The target is ArsD from Bacillota, a metallochaperone that delivers arsenite to an efflux pump.

Target sequence: MTTNISSSKQAERPRVQIYDPPMCCPTGLCGPTVDPVLLDIHEAVITLKAEGITVERYMLNSQPYAFFANPEVMKLVREKQMAALPITVVDGRIVKTGAYPTLEELRRELNISQETT

Starting nanobody: QVQLVETGGGLVQPGGSLRLSCTASGFTYDDSIDNWVRQAPGKGLEWLSGIDSSDGTKSYADSVKGRFTISRDNAKNTLYLQMNSLQPDDTAVYFCARISFAPGGNWLEFRLYWGQGTQVTVSS

Modelled complex:
């Protein structure tokens, strides 16, 4: 694979963007009870970041501006409210709504996007 | 009944100023994030500014930073947007949008409310 060195340009968006429902903390893992679903996505994100994949997460109560900045995300939130979230975006495409993806699903979507480079 | 009503729109010349108001009724004061967004003709929504009711934290889009100021009067349950140095490309319908939070399971339940919008036209 041959890439331009400009692939590190500062203006690029994260490859994975996760729009979280409002939670008590950024991962939702803030109390003594561990929710396996929230733990699974937290660990998936850590794994991808360790592999050099850029991942950002936005909570509606902390980063509402990120939600408003994405017209497709906002359309779903206006139409479905809580049922829209979470929303996962890979390379600018919504790939899952209403539930978190698995690590396998994320890798599949990232690989599809990479093939078009 | 729960309502958000925007007022203060109108026609203004380039370089002018307007103050928009958004009055909430049917709400008690609670945890919310209040936002201003706009929609120019034939365009998508553009977020402009937000204010967190819990700590008063304000945020602005780069396109309006320095020209627009968000504020809130909790006693009147009214959100404001002071718009200065207006230009023709600020022409849009301006909406207030409230995200109200309530306790739920692992996360806060929320509801997104919208006003009907107020037209702002910047033209000579």
């Amino acid at each position: 694979m041959t890439t331009n060195i400009s692939s590190s340009k500062q203006a690029e968006r994260p490859r994975v963007q996760i729009y979280d429902p409002p939670m008590c903390c950024p991962t939702g893992l803030c109390g003594p009870t561990v929710d396996p679903v929230l733990l699974d996505i937290h660990e998936a994100v850590i794994t991808l970041k360790a592999e050099g994949i850029t991942v950002e997460r936005y909570m509606l109560n902390s980063q509402p501006y990120a939600f408003f900045a994405n017209p497709e995300v906002m359309k779903l939130v206006r139409e479905k409210q809580m049922a829209a979230l979470p929303i996962t975006v890979v390379d600018g495409r919504i790939v899952k709504t209403g539930a978190y993806p698995t690590l396998e699903e994320l890798r599949r979507e990232l690989n599809i996007s990479q093939e078009t480079t | 009944q729960v309502q958000l009503v925007e007022t203060g729109g109108g026609l203004v010349q380039p370089g002018g100023s307007l103050r928009l108001s958004c009055t909430a009724s049917g709400f008690t004061y609670d945890d919310s994030i209040d936002n201003w967004v706009r929609q120019a003709p034939g365009k998508g929504l553009e977020w402009l500014s937000g204010i967190d009711s819990s700590d008063g934290t304000k945020s602005y889009a780069d396109s309006v930073k320095g020209r627009f100021t968000i504020s809130r009067d909790n006693a009147k349950n009214t959100l404001y947007l002071q718009m200065n140095s207006l230009q023709p490309d600020d022409t849009a319908v301006y909406f207030c949008a409230r995200i109200s939070f309530a306790p739920g399971g692992n996360w806060l339940e929320f509801r997104l409310y919208w006003g009907q919008g107020t037209q702002v036209t910047v033209s000579s």

The site combines target loops around Pro22 and Leu60 with a helical surface bearing Phe68, Val77 and Met82. Numbering runs sequentially along each chain, not by an antibody scheme. All structures and effects on binding described here are computed, not measured in a laboratory. Each design modifies the baseline, the best nanobody so far.

## Design 1

Q: What does p.Asp30Thr/p.Ser54Thr/p.Asn106Gln/p.Glu109Asp do to the starting nanobody?

A: Predicted affinity is about the same, so the baseline stays. In CDR3, Asn106 only grazes the target, whereas Gln106 hydrogen-bonds to the backbone of target Gly28. Binder positions 30 and 54 have no steady contact, and 109 still just brushes target Met82.

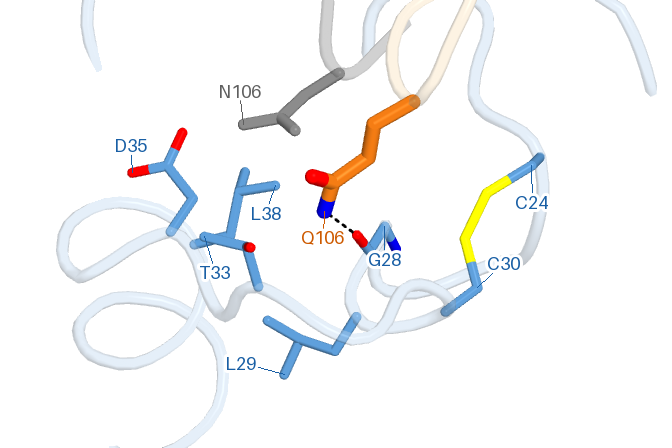
Close-up of p.Asn106Gln, old side chain gray and new orange, with target residues including Cys24 and Gly28 in blue. In every panel, a dashed line is a polar contact in that particular model; some don't hold up in repeat predictions, and the text doesn't count them.

## Design 2

Q: How does p.Ile33Gln/p.Asn35Glu/p.Phe110His/p.Leu112Val fare?

A: Predicted affinity decreases sharply, and the design is dropped. In the baseline, binder Phe110 sits among target Pro22, Leu60, Val77, Gln81, Met82 and Leu85, while binder Ile33, Asn35 and Leu112 rest on the target's helices. The variant cannot be placed reliably. Added polarity against these largely hydrophobic surfaces may be the cause.

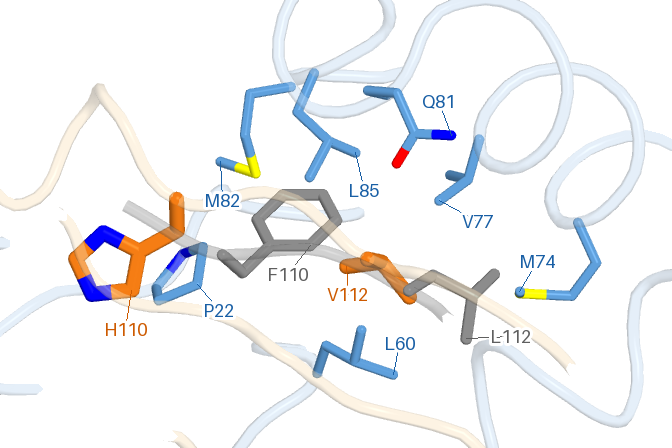
Binder p.Phe110His/p.Leu112Val with target Pro22, Leu60, Val77 and Met82.

## Design 3

Q: What follows from p.Ile99Val/p.Leu108Arg?

A: Predicted affinity holds level, and neither substitution is kept. Like isoleucine, binder Val99 lies against target Leu60 and Phe68. Binder Arg108 gives up leucine's packing against target Pro22 but retains the hydrogen bond between their backbones, which needs no particular side chain.

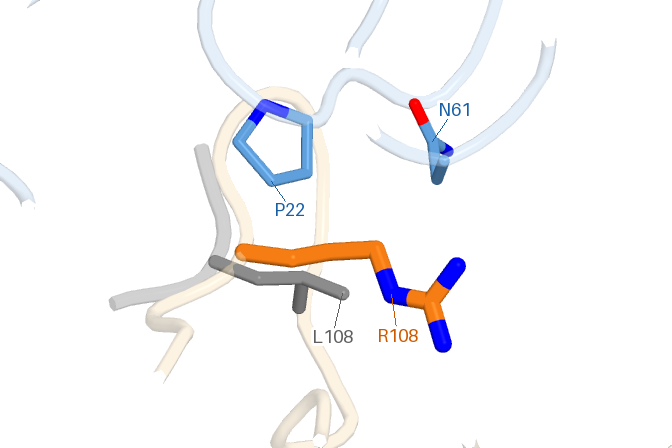
Binder p.Leu108Arg beside target Pro22 and Asn61.

## Design 4

Q: What is the effect of p.Asp55Ser/p.Phe110Trp?

A: Predicted affinity increases, making this the new baseline. Binder Trp110 meets the same target residues as phenylalanine, and its larger ring may fill that hydrophobic pocket more fully. Position 55, in CDR2, has no steady contact before or after, but it loses a charge and cannot be ruled out as a contributor.

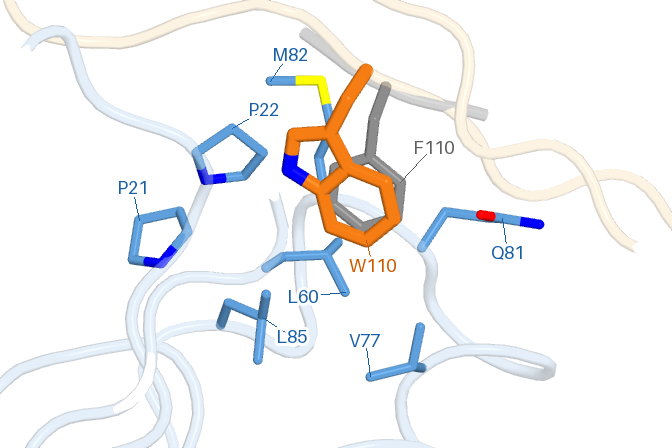
Binder p.Phe110Trp among target Pro22, Leu60, Val77, Met82 and Leu85.

## Design 5

Q: How does p.Ile33Met/p.Arg111Lys compare with this baseline?

A: Predicted affinity decreases, so both are discarded. Binder Ile33 touches target Asn61 in the current baseline, whereas methionine meets target Pro64 instead. Binder Arg111 lies against target Gln81, which lysine hardly reaches. Either loss could matter.

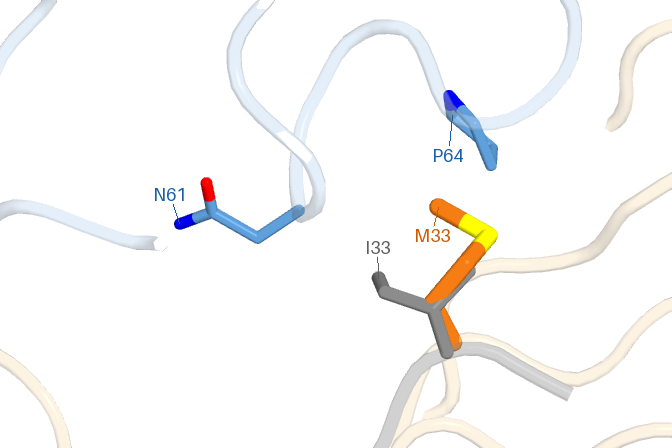
Binder p.Ile33Met near target Asn61 and Pro64.

## Design 6

Q: What happens with p.Ser100Asp/p.Asn106Pro/p.Trp107Tyr/p.Trp110Phe?

A: The baseline stands, as predicted affinity decreases. Its Asn106 hydrogen-bonds to the backbones of target Cys24 and Gly28; proline, rigid and lacking a backbone NH, keeps neither bond. Binder Tyr107 loses tryptophan's hydrogen bond to target Asp35. Binder Phe110 keeps the pocket contacts, and Asp100 adds a charge without a steady partner. The lost bonds are a plausible, unproven cause.

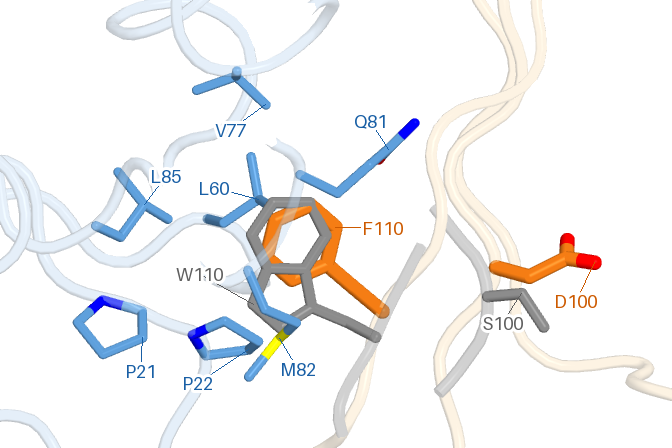
Binder p.Ser100Asp/p.Trp110Phe with target Pro22, Leu60 and Met82.

## Design 7

Q: Where does p.Asn35Tyr/p.Phe101Leu/p.Asn106Asp/p.Arg111Lys lead?

A: To a decrease in predicted affinity, and nothing is kept. Tyr35, in CDR1, stays on target Phe68 and adds packing with target Pro64 and a hydrogen bond to the target's Leu60 backbone. However, binder Leu101 loses phenylalanine's hold on target Pro22 and Asn61, binder Asp106 disengages, and binder Lys111 only skims target Gln81. These CDR3 losses seem to outweigh the new contacts.

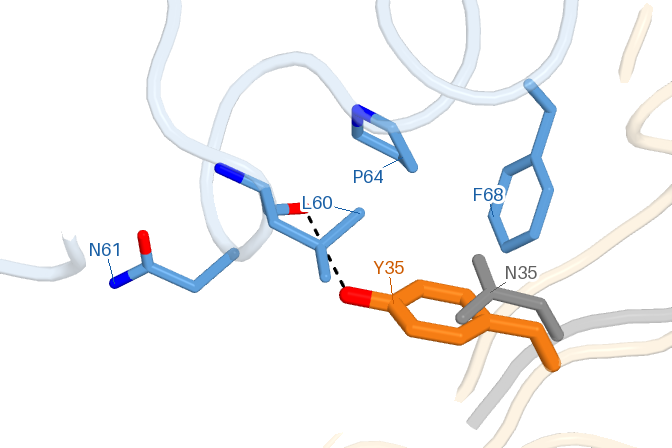
Binder p.Asn35Tyr with target Leu60, Asn61, Pro64 and Phe68.

## Design 8

Q: What comes of p.Ser100Ala/p.Asn106Ile?

A: Predicted affinity is essentially unchanged, and the baseline remains. Binder Ile106 preserves the backbone hydrogen bond with target Cys24 and rests against target Gly28 instead of bonding to it. Nonpolar packing can apparently replace that polar contact. Binder position 100 stays disengaged.

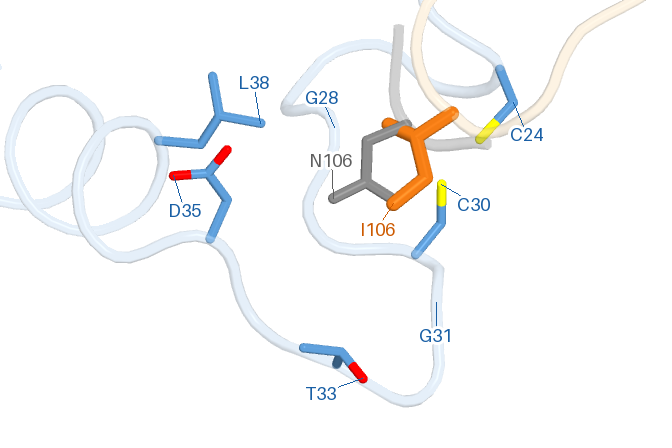
Binder p.Asn106Ile near target Cys24, Gly28 and Leu38.

## Design 9

Q: And p.Phe101Leu/p.Asn106Ile?

A: Predicted affinity decreases, and the pair is set aside. The nanobody shifts on the target, neither new residue makes a steady contact, and binder Trp110 loses target Leu60, Val77 and Gln81. Since Ile106 is tolerated in design 8, removing the ring at 101 probably unsettles CDR3 in this particular sequence.

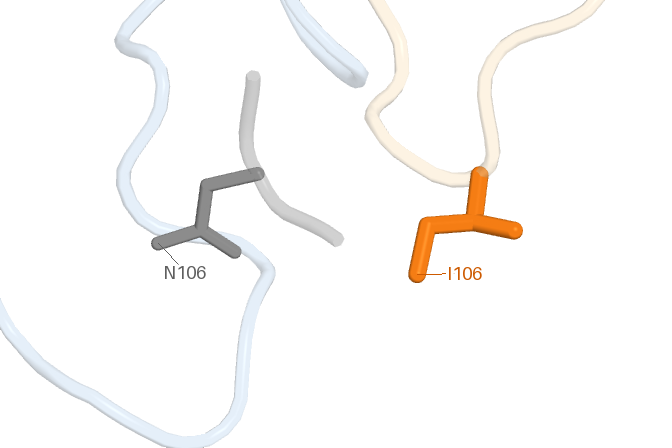
Binder p.Asn106Ile, with the old binder overlaid on the new pose and no target residue close enough to draw.

## Design 10

Q: What does p.Ala97Trp/p.Gly105Trp/p.Trp110Met/p.Arg111Ser bring?

A: A decrease in predicted affinity, leaving the baseline in place. Binder Trp97 newly reaches target Met74, and binder Trp105 covers target Cys24, Cys30, Gly31 and Pro32. Yet binder Met110 misses target Val77 and Leu85, and binder Ser111 scarcely meets target Gln81. Extra contact elsewhere may not make up for a less filled pocket.

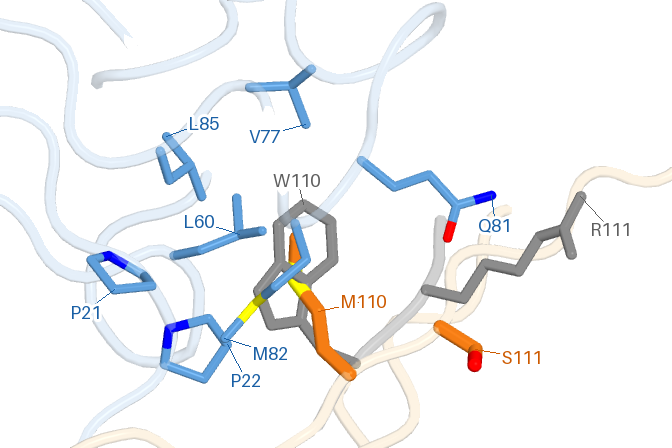
Binder p.Trp110Met/p.Arg111Ser with target Val77, Gln81, Met82 and Leu85.

## Design 11

Q: How does p.Asp31Asn/p.Asn106Ile/p.Trp107Tyr/p.Trp110Phe turn out?

A: Predicted affinity barely moves, so it is not adopted. Binder Tyr107 trades target Asp35 and Tyr100 for Met23, binder Phe110 keeps the pocket contacts, and binder position 31 remains uninvolved. Design 6 shares Tyr107 and Phe110, but here Ile106 maintains the backbone bond to target Cys24. This suggests that the earlier decrease involves Pro106 or Asp100.

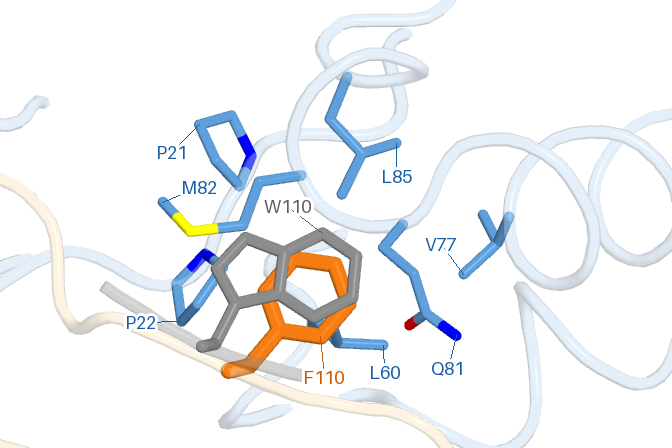
Binder p.Trp110Phe among target Pro22, Leu60, Val77 and Met82.

## Design 12

Q: What results from p.Ile33Leu/p.Asn35Pro/p.Gly105Ala/p.Asn106Ser?

A: Predicted affinity decreases steeply, and the set is dropped. Binder Ser106 loses the hydrogen bonds to target Cys24 and Gly28, and binder Ala105 has no steady contact. Binder Leu33 and Pro35 still meet target Asn61 and Phe68 respectively, though binder Ala97 leaves Phe68. Contacts alone hardly explain so large a drop; proline may also strain the nanobody's strand.

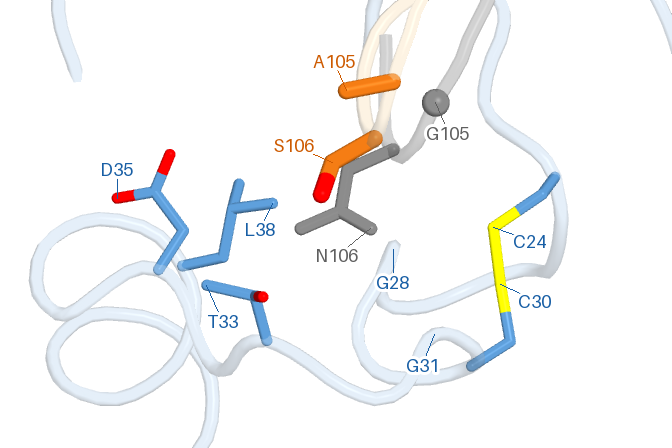
Binder p.Gly105Ala/p.Asn106Ser near target Cys24, Gly28 and Thr33.

## Design 13

Q: What does p.Asp52Gln/p.Phe101Leu/p.Asn106Ile/p.Trp107Tyr do?

A: Predicted affinity increases, and all four enter the baseline. In CDR2, Asp52 has no steady contact, but the longer, neutral Gln52 hydrogen-bonds to the backbone of target Asn61. Binder Leu101 keeps target Pro22 while giving up Asn61. Binder Ile106 holds target Cys24 and Gly28, and binder Tyr107 lies on the nonpolar target residues Pro21, Met23 and Leu38. The only differences from design 9 are Gln52 and Tyr107, so one or both appear to compensate, perhaps through the new link to Asn61.

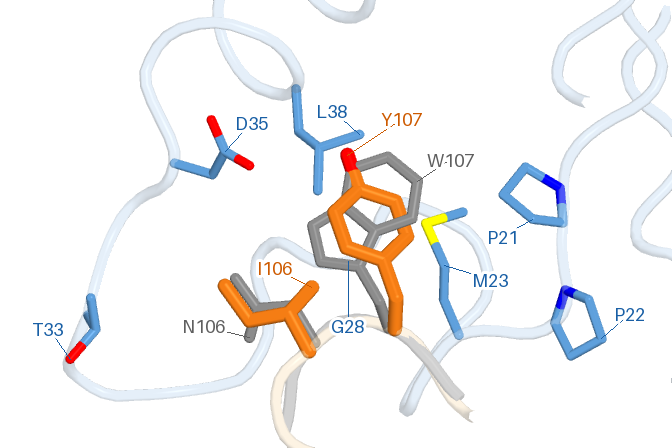
Binder p.Asn106Ile/p.Trp107Tyr with target Pro21, Met23, Gly28 and Leu38.

## Design 14

Q: How does the new baseline respond to p.Asn35Gln/p.Tyr107Val/p.Trp110Arg/p.Leu112Asn?

A: With a large decrease in predicted affinity, so none is kept. No dependable arrangement of the complex emerges. Arginine would put a charge in the pocket occupied by binder Trp110, valine removes the ring at 107, and asparagine replaces the leucine resting on target Val77. Lost hydrophobic packing is a likely shared cause.

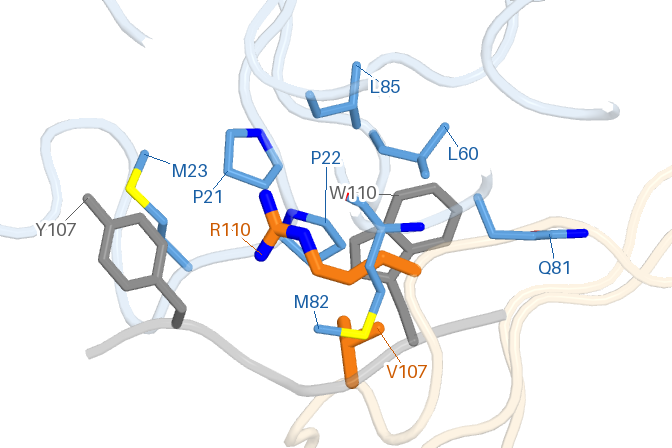
Binder p.Tyr107Val/p.Trp110Arg overlaid on the earlier design's pose, with target Pro21, Pro22, Met23 and Leu60.

## Design 15

Q: What about p.Ser100Asp/p.Ile106Leu/p.Glu109Leu/p.Trp110Phe?

A: Predicted affinity decreases, and the baseline holds. Binder Leu106 touches target Gly28 and Leu38 but lacks the backbone bond to Cys24, and binder Gln52 loses its bond to target Asn61. Binder positions 109 and 110 keep their partners. As in design 6, a lost Cys24 bond coincides with a partnerless Asp100, so their effects cannot be separated.

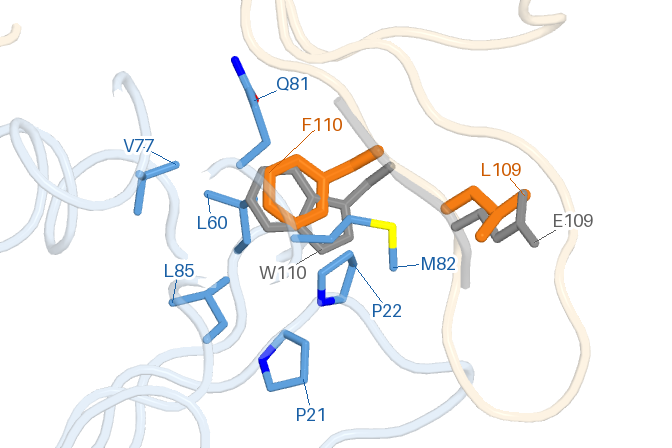
Binder p.Glu109Leu/p.Trp110Phe with target Pro22, Gln81 and Met82.

## Design 16

Q: How does p.Ser100Ala/p.Gly104Leu compare?

A: Predicted affinity stays much the same, and neither is carried forward. Binder Ala100 has no steady contact, and binder Leu104 merely brushes target Met82. Elsewhere, binder Leu112 gains target Met74 while binder Ile106 leaves target Gly28. Both substituted positions appear peripheral.

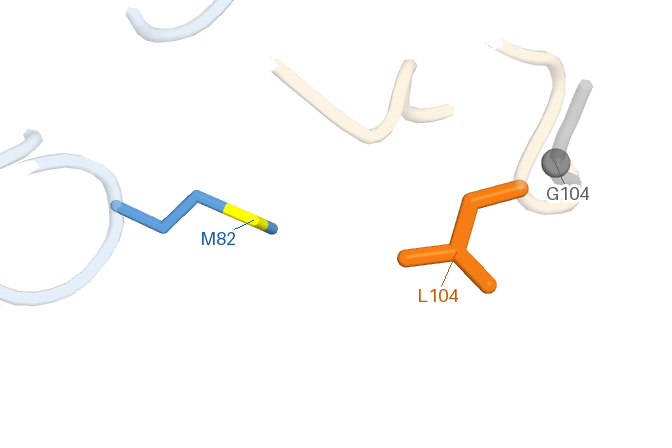
Binder p.Gly104Leu beside target Met82.

## Design 17

Q: What is the outcome of p.Ile33Val/p.Asn35Ser/p.Ile99Trp/p.Leu101Trp?

A: Predicted affinity decreases greatly, and the design is discarded. In the baseline, binder Ile99 and Leu101 fit against target Leu60 and Pro22. Tryptophans may crowd that space, while smaller residues at binder 33 and 35 may loosen contact with target Asn61 and Phe68. The variant has no reliable placement, so this remains conjecture.

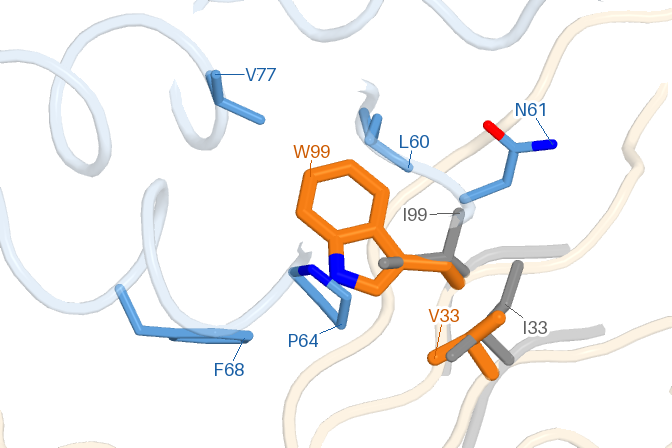
Binder p.Ile33Val/p.Ile99Trp with target Leu60, Asn61 and Phe68.

## The resulting nanobody

Q: Which design is best overall?

A: Design 13, with a large increase in predicted affinity over the start and a confidently modelled interface. It carries p.Asp52Gln/p.Asp55Ser/p.Phe101Leu/p.Asn106Ile/p.Trp107Tyr/p.Phe110Trp.

Final sequence: QVQLVETGGGLVQPGGSLRLSCTASGFTYDDSIDNWVRQAPGKGLEWLSGIQSSSGTKSYADSVKGRFTISRDNAKNTLYLQMNSLQPDDTAVYFCARISLAPGGIYLEWRLYWGQGTQVTVSS

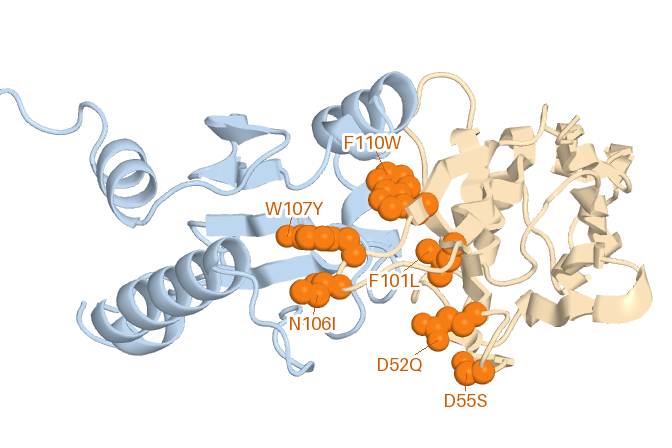
The final complex, target pale blue and binder pale orange, with side chains that differ from the start as orange spheres.

Q: What does this target want from a binder?

A: The predictions favor a hydrophobic CDR3 secured by backbone hydrogen bonds. Binder position 110 suits an aromatic ring in the pocket around target Leu60, Val77 and Leu85: tryptophan in the best design, though phenylalanine can serve. Binder 107 suits another aromatic against target Pro21 and Leu38, while 99 and 112 suit aliphatic side chains. Binder Asn35, Val37, Trp47, Ala97 and Trp114 surround target Phe68.

The favored designs also keep backbone bonds from binder 106 to target Cys24, with isoleucine or asparagine, and from binder 108 to target Pro22. Binder Gln52 adds a bond to target Asn61, and binder Leu101 is favored only alongside Gln52 and Tyr107.

The predictions disfavor designs with polar or charged replacements at binder 110, proline at 35 or 106, aspartate at 100, lysine or serine at 111, or tryptophans at both 99 and 101. Each appears only with other substitutions, so these cautions apply most firmly to the combinations.